# Tuning a minibinder against an Anaerobiospirillum flavodoxin-like protein

The target is a flavodoxin-like domain-containing protein from Anaerobiospirillum.

Target sequence: MSHILIAYFSRADENYYTGGIRSVTVGNTAKVALALSALTHGQLFEIKRVQPYPHNYHQCTSEAQIELNHNARPDIVSDIDVSAYDVLFLGYPMWWGTMPLPVFTFLERHQTDLAGKDVYPFCTHEGSGFGHSLSDLKRLLPQSHLKTGFEVYGHVAQENLSAKQKQLQAFAAQVR

Starting binder: MTAEERREEMRELALELYGEFREMGARAEIPAQKEWVARAARLFDAAETEDEKADVVFRMVFS

Folding the sequences together gives this model.
């Protein structure tokens, strides 16, 4: 039986959806991570920047852009012993074409413990798909096995994730 | 705030994000990043109205 870690970054508050900006109480990626945990019984771990991102959408986009331009590795609140797990599911929203920088902090911290392990990415977005995040993952985790991922619209994750149940189940079933 | 005023506010925000996106695209060196930028620019150019262009920006850049 595989020991499964589900590590994810997610942001509630103001998010963009077709038709405008709306405030949500649970982030899009968190919705997917919770559903995946129910399917796999994997251990959830939330990747959180020590200083929370602003609640306001525009302010958040600006802080995220600055981090990306400076190739920042913002501190994260807590950690987990990744060596205890055989498999990583890694979840993130799509920010400026890639993963939020706290995810980079987590991955770099655990590169050695992820060597030789399977990594299953999942993302929420409104049209970008995985952008260039898979390229970034290959570069950050050159000794890990990057597997077929799962992507879903954020608004579907919030309001109709059951419509993707079959695809989410197939994604989870890759783990043996 | 009226619906028209809200749409104008969104268009202004989209212009700010698009400017930043284009600056990032001008510096892109990773092939997958170039592909993402080119795809977003194509969708932006194909959109018929300023509101649809704004939607493309938000959907493709930060969501």
């Amino acid at each position: 039986m595989s020991h499964i870690l589900i590590a994810y970054f997610s942001r509630a508050d103001e998010n963009y959806y077709t038709g405008g900006i709306r405030s949500v109480t649970v982030g899009n990626t968190a919705k997917v991570a919770l559903a995946l945990s129910a399917l796999t019984h994997g251990q959830l771990f939330e990747i959180k920047r020590v200083q929370p991102y602003p609640h306001n959408y525009h302010q958040c986009t600006s802080e995220a852009q600055i981090e990306l331009n400076h190739n920042a590795r913002p501190d994260i609140v807590s950690d987990i012993d990744v060596s205890a797990y055989d498999v990583l599911f890694l979840g993130y929203p799509m920010w400026w074409g890639t993963m939020p920088l706290p995810v980079f902090t987590f991955l770099e911290r655990h590169q050695t413990d992820l060597a030789g392990k399977d990594v299953y990415p999942f993302c929420t977005h409104e049209g970008s798909g995985f952008g260039h995040s898979l390229s970034d993952l290959k570069r950050l985790l050159p000794q890990s096995h990057l597997k077929t991922g799962f992507e879903v619209y954020g608004h579907v994750a919030q309001e109709n994730l059951s419509a993707k149940q079959k695809q989410l189940q197939a994604f989870a079933a890759q783990v043996r | 705030m009226t619906a028209e005023e809200r749409r104008e506010e969104m268009r202004e925000l989209a212009l700010e994000l698009y400017g930043e996106f284009r600056e990032m695209g001008a510096r892109a060196e990773i092939p997958a990043q170039k592909e993402w930028v080119a795809r977003a620019a194509r969708l932006f150019d194909a959109a018929e109205t300023e509101d649809e262009k704004a939607d493309v920006v938000f959907r493709m850049v930060f969501s």

All structures and outcomes here are computed predictions, and none has been measured.

## 1. F58E

For F58E, the prediction is a large loss of affinity. The binder's Phe58, in helix 3, lies against the target's Tyr16 and Tyr57. Glutamate still reaches both and adds hydrogen bonds to Tyr57 and His58. Those bonds probably cannot repay the cost of replacing an aromatic ring with a partly buried charge.

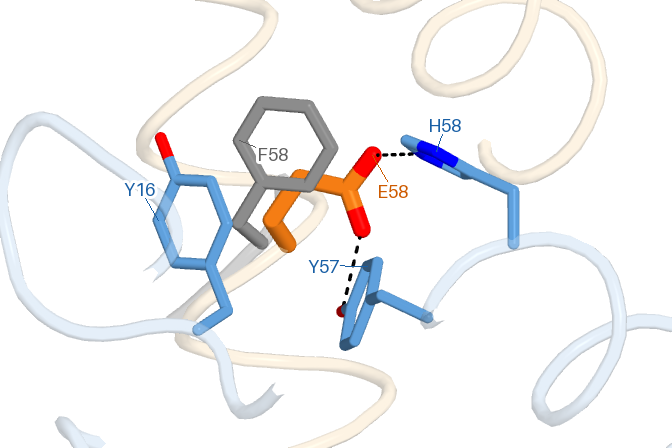
F58E beside target Tyr16, Tyr57 and His58, with the old side chain in gray, the new one in orange and target residues in blue. Here and below, any dashes link polar atoms that lie close in one sampled model; some don't hold up in repeat predictions, and the text doesn't count them.

## 2. I30E

When you put I30E into the binder, predicted affinity holds. Ile30, in the loop before helix 2, only grazes the target's Ser135 and Asp136. Glutamate hydrogen-bonds to Ser135 and forms a salt bridge with target Arg139, but also sits near the negative Asp136. Attraction and repulsion may cancel, and the starting design stays.

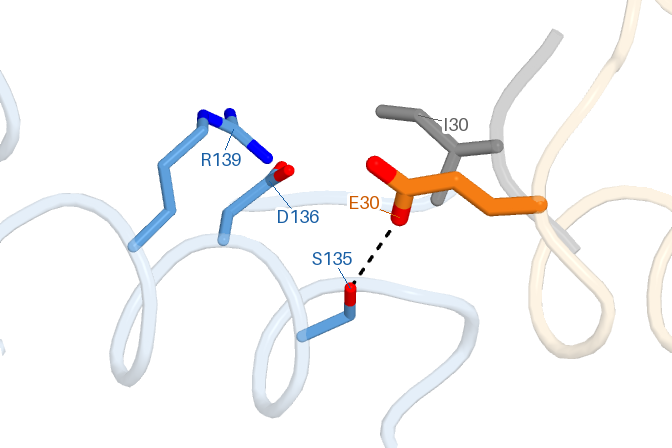
I30E with target Ser135, Asp136 and Arg139.

## 3. R39M

With R39M, modelled binding is about the same as in the best design so far. Arg39, in helix 2, hydrogen-bonds to the target backbone at Gly127 and Ser128, whereas methionine makes no lasting contact. Those bonds seem to add little, perhaps because water serves the backbone equally well. The mutation is not kept.

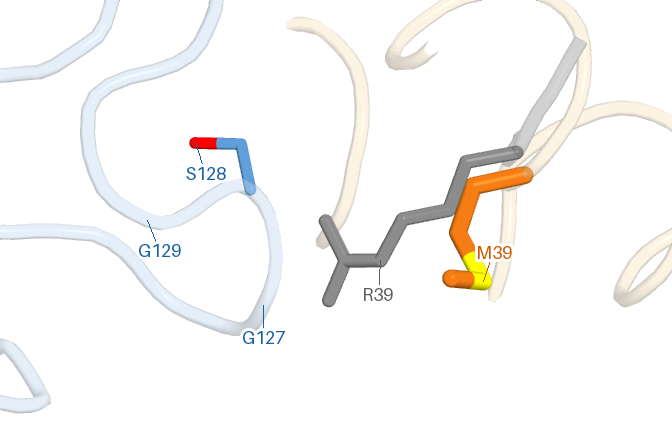
R39M with target Gly127, Ser128 and Gly129.

## 4. F62Y

The F62Y variant is predicted to perform worse than the best design so far. Phe62, in the binder's C-terminal loop, nestles among the target's Tyr57, Cys60, Thr61, Ala64, Trp95 and Trp96, and makes a backbone hydrogen bond to Tyr57. Tyrosine keeps that bond but loses Cys60 and Ala64. Its hydroxyl finds no target partner and may keep the ring from seating fully.

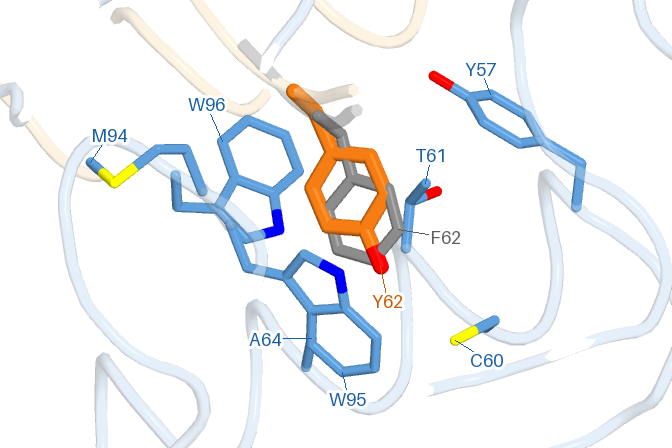
F62Y in the target pocket around Tyr57, Cys60, Thr61, Ala64, Trp95 and Trp96.

## 5. F62W

F62W likely makes a looser binder than the best design so far. Tryptophan touches the same pocket residues as phenylalanine, but the backbone hydrogen bond to target Tyr57 disappears. The larger ring may fit only by displacing the binder's loop.

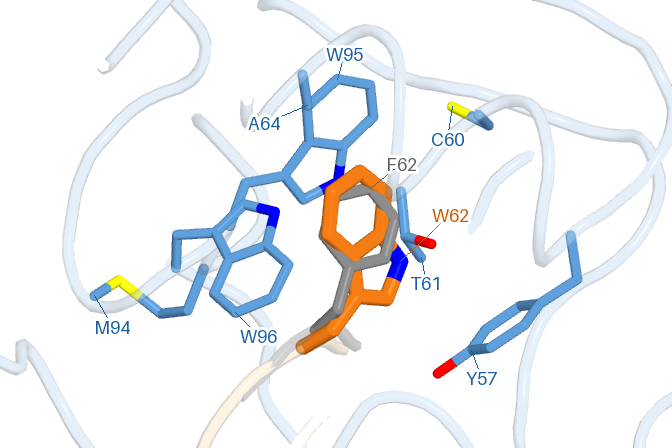
F62W with target Tyr57, Cys60, Thr61, Ala64, Trp95 and Trp96.

## 6. S63F

For S63F, the prediction is a loss of affinity. Ser63, the binder's last residue, touches target Glu126 and hydrogen-bonds to the backbone of Met94 and Glu126. Phenylalanine rests against Met94, His125 and Glu126 but gives up those bonds. A small polar residue apparently lets the chain end settle closer to the target backbone.

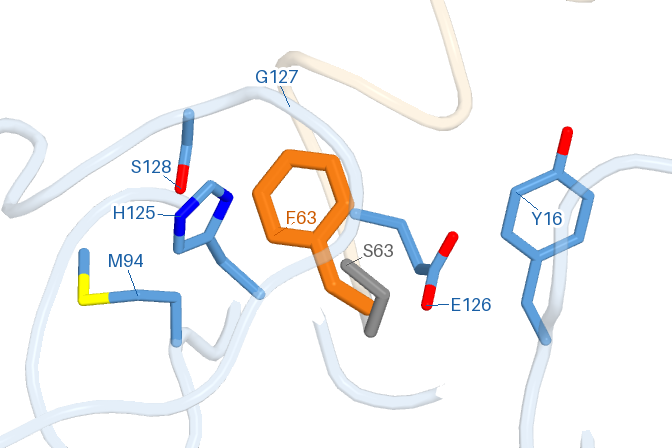
S63F with target Met94, His125 and Glu126.

## 7. A32G

Put A32G into the binder and predicted affinity holds. Ala32, in helix 2, leans on target His132, which glycine hardly reaches. Contacts elsewhere shuffle, with binder Phe21 meeting target Trp96 as Glu20 and Trp36 leave it. The alanine methyl looks dispensable, but removing it brings no gain, so it stays.

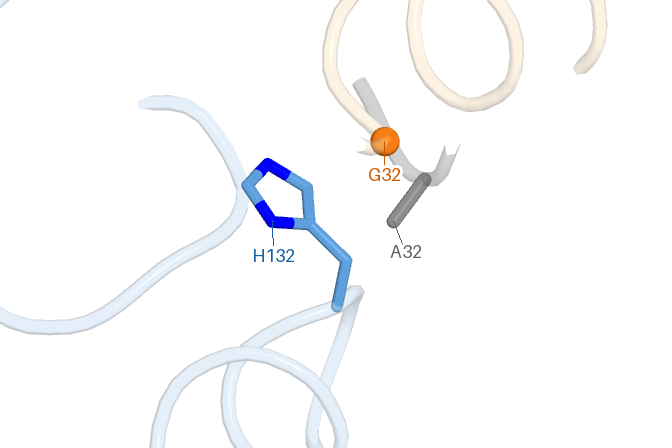
A32G near target His132, with the old binder laid onto the new pose.

## 8. F62L

With F62L, modelled binding deteriorates relative to the best design so far. Leucine preserves the backbone bond to target Tyr57 and still touches Tyr57, Thr61 and Trp95, but loses Cys60, Ala64 and Trp96. It probably fills the pocket less well than a flat ring, and it has no polar group to compensate.

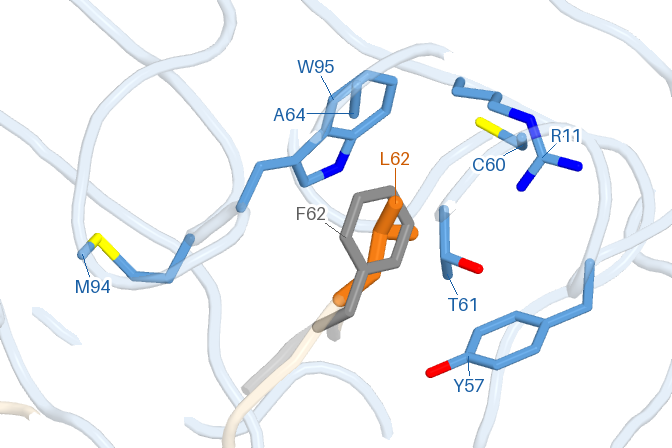
F62L with target Tyr57, Cys60, Thr61, Ala64 and Trp95.

## 9. Q33N

The Q33N variant is predicted to do worse than the best design so far. Gln33, in helix 2, lies against target His132. Asparagine keeps that contact and adds a hydrogen bond to it, while binder Arg39 loses its bond to target Gly127. Since R39M is tolerated, these contacts don't explain the drop. Asparagine's poorer fit to helices is one possible cause.

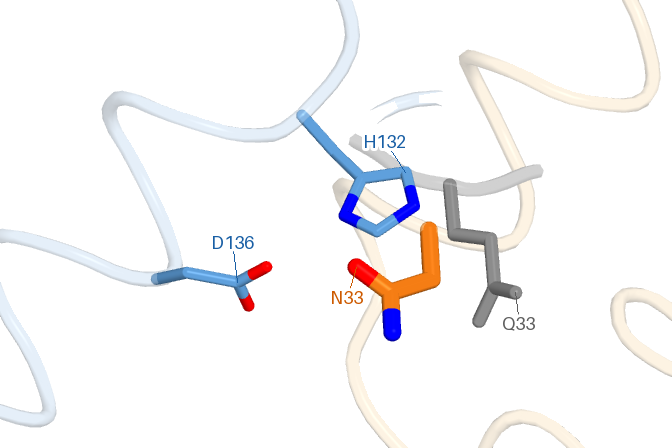
Q33N with target His132 and Asp136.

## 10. F62H

F62H is likely on par with the best design so far. Histidine loses the target's Cys60 and Ala64 but stays against Thr61, Trp95 and Trp96. It keeps the backbone bond to Tyr57 and also hydrogen-bonds to that residue through its side chain, which may offset the reduced packing. Phe62 stays.

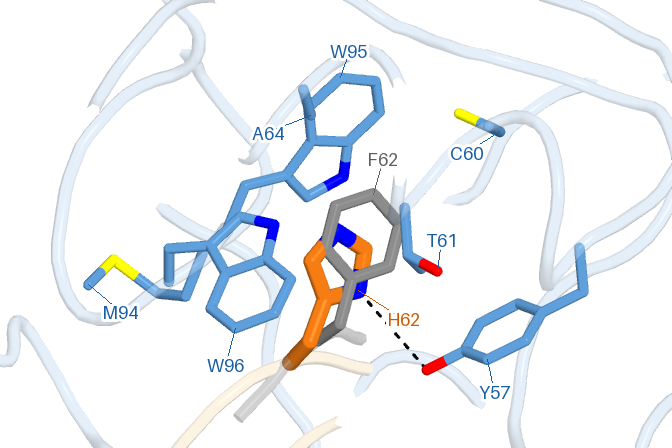
F62H with target Tyr57, Cys60, Thr61, Ala64, Trp95 and Trp96.

## 11. F58D

For F58D, the prediction is a large loss of affinity. Aspartate still touches target Tyr16 and hydrogen-bonds to Tyr16, Thr18 and the Gly127 backbone, but it leaves Tyr57, and contacts along binder helix 1 rearrange. As with glutamate, new polar bonds seem a poor substitute for a ring between the tyrosines.

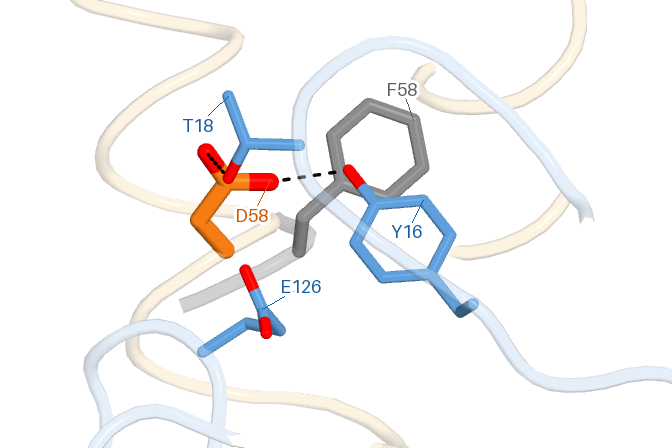
F58D with target Tyr16, Thr18 and Glu126, with the old binder laid onto the new pose.

## 12. F62Q

When you introduce F62Q, predicted affinity holds. Glutamine keeps the backbone bond to target Tyr57 and packs only against Thr61 and Trp95, but it adds a hydrogen bond to Trp96. Together with histidine, this suggests that a well-placed polar group can make up for less complete filling of this pocket. The starting design remains the best design so far.

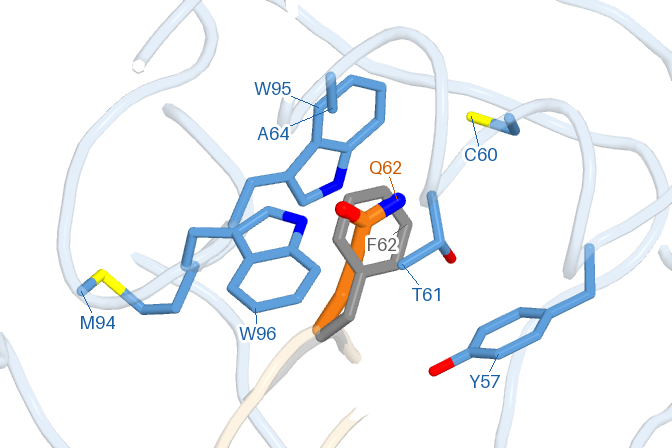
F62Q with target Tyr57, Cys60, Thr61, Ala64, Trp95 and Trp96.

## 13. L15E

With L15E, modelled binding improves on the best design so far. Position 15 is in helix 1, and neither leucine nor glutamate has a persistent contact with the target, so the contacts don't explain the gain. Glutamate may simply suit that face of the helix better. L15E is carried forward into the new best design so far.

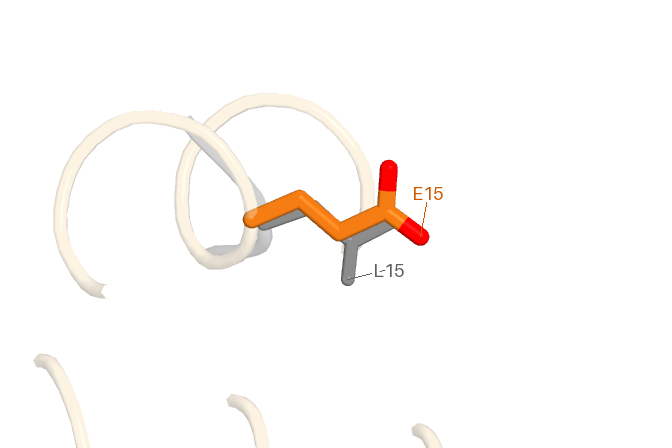
L15E, with no target residue close enough to be drawn.

## 14. F58V

The F58V variant is predicted to perform far worse than the best design so far. Valine keeps contact with target Tyr16 but no longer reaches Tyr57. It is uncharged, so charge cannot be the whole problem at this position. What valine, aspartate and glutamate all lack is a broad aromatic face, which is probably what the tyrosines favor.

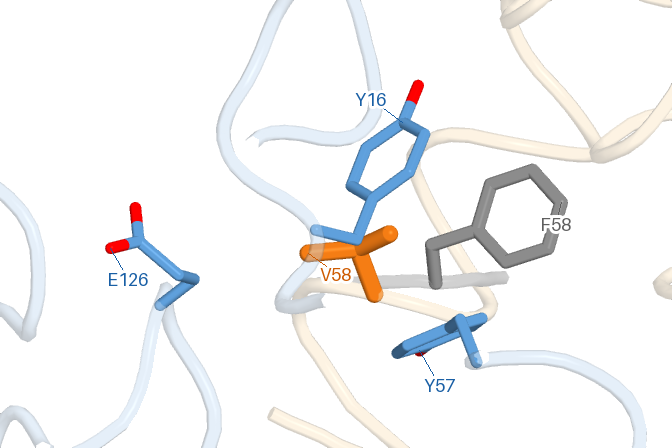
F58V with target Tyr16, Tyr57 and Glu126.

## 15. F62L

F62L, now made alongside L15E, likely binds far more loosely than the best design so far. Leucine keeps the backbone bond and reaches target Cys60 this time, but again misses Ala64 and Trp96. In helix 1, binder Leu13, Glu16 and Glu20 also lose their contacts with target Tyr57, His58 and Trp96, respectively. An underfilled pocket may unsettle the neighboring interface.

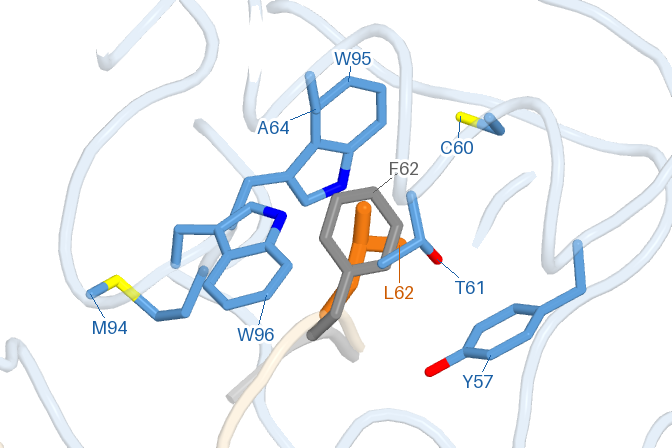
F62L with target Tyr57, Cys60, Thr61, Ala64, Trp95 and Trp96.

## 16. R59F

For R59F, the prediction is a large loss of affinity. Arg59, in helix 3, lies along the target's Tyr16 and Glu126 and hydrogen-bonds to the Glu126 backbone. The variant cannot be placed reliably on the target, so its contacts are unknown. Plausibly the site prefers a flexible, positive hydrogen-bond donor to a rigid nonpolar ring.

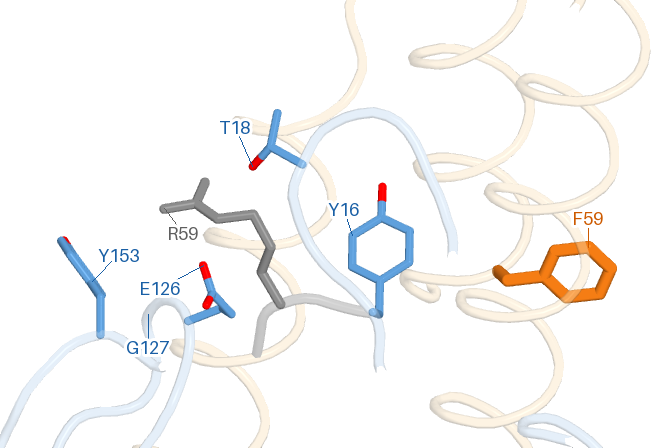
R59F near target Tyr16, Thr18, Glu126, Gly127 and Tyr153, with the variant laid onto the earlier design's pose.

## 17. F21M

Put F21M into the binder and predicted affinity rises. Phe21, in helix 1, only brushes target Trp96, and methionine does the same. Elsewhere, binder Trp36 loses its contact with target Gly131. Neither observation explains the gain, though flexible methionine might let the binder's helices settle more comfortably. F21M is kept.

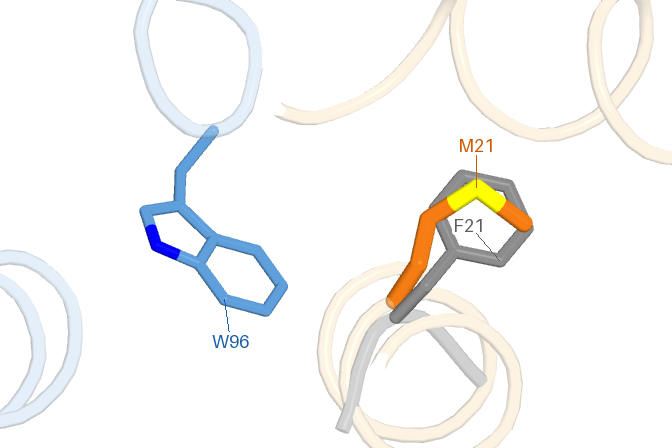
F21M beside target Trp96.

## What this target wants from a binder

The best design overall is L15E/F21M, which is predicted to bind far better than the starting design and has a confidently modelled interface.

Final binder: MTAEERREEMRELAEELYGEMREMGARAEIPAQKEWVARAARLFDAAETEDEKADVVFRMVFS

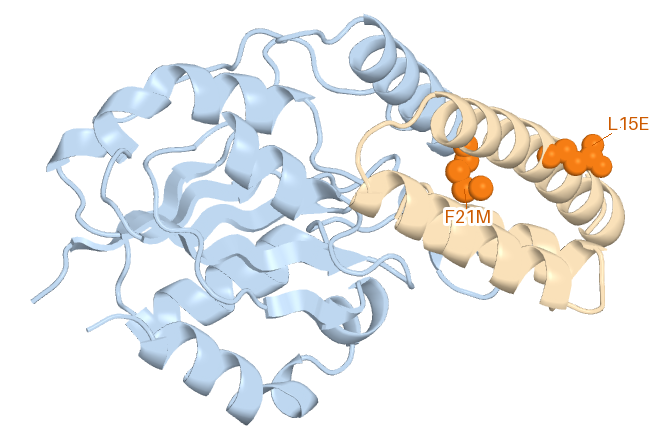
The final complex, with the target in pale blue, the binder in pale orange and the side chains that differ from the start as orange spheres.

The predictions favor preserving the binder's C-terminal segment. Position 58 does best with phenylalanine spanning target Tyr16 and Tyr57, and acidic or small replacements should be avoided. Arg59 beside target Glu126 and the small, hydrogen-bonding Ser63 both fare better than phenylalanine.

At position 62, the predictions favor phenylalanine in the pocket by target Trp95 and Trp96, with the backbone bond to Tyr57 intact. Histidine and glutamine, which add hydrogen bonds of their own, do about as well. Tyrosine, tryptophan and leucine are disfavored.

In the final model, binder Leu17, Glu20, Met24, Trp36 and Val61 also surround target Trp96, while Met10, Leu13, Glu16 and Asp55 engage the area around target Tyr16, Tyr57 and His58. None of these was mutated, so their importance is untested. Positions 30, 32 and 39 tolerate the changes tried, whereas position 33 prefers glutamine to asparagine.

An extra hydrogen bond or salt bridge never improves predicted affinity here. The predictions instead favor keeping the central contacts and tuning helix 1 positions that have little or no direct contact with the target, as with Glu15 and Met21.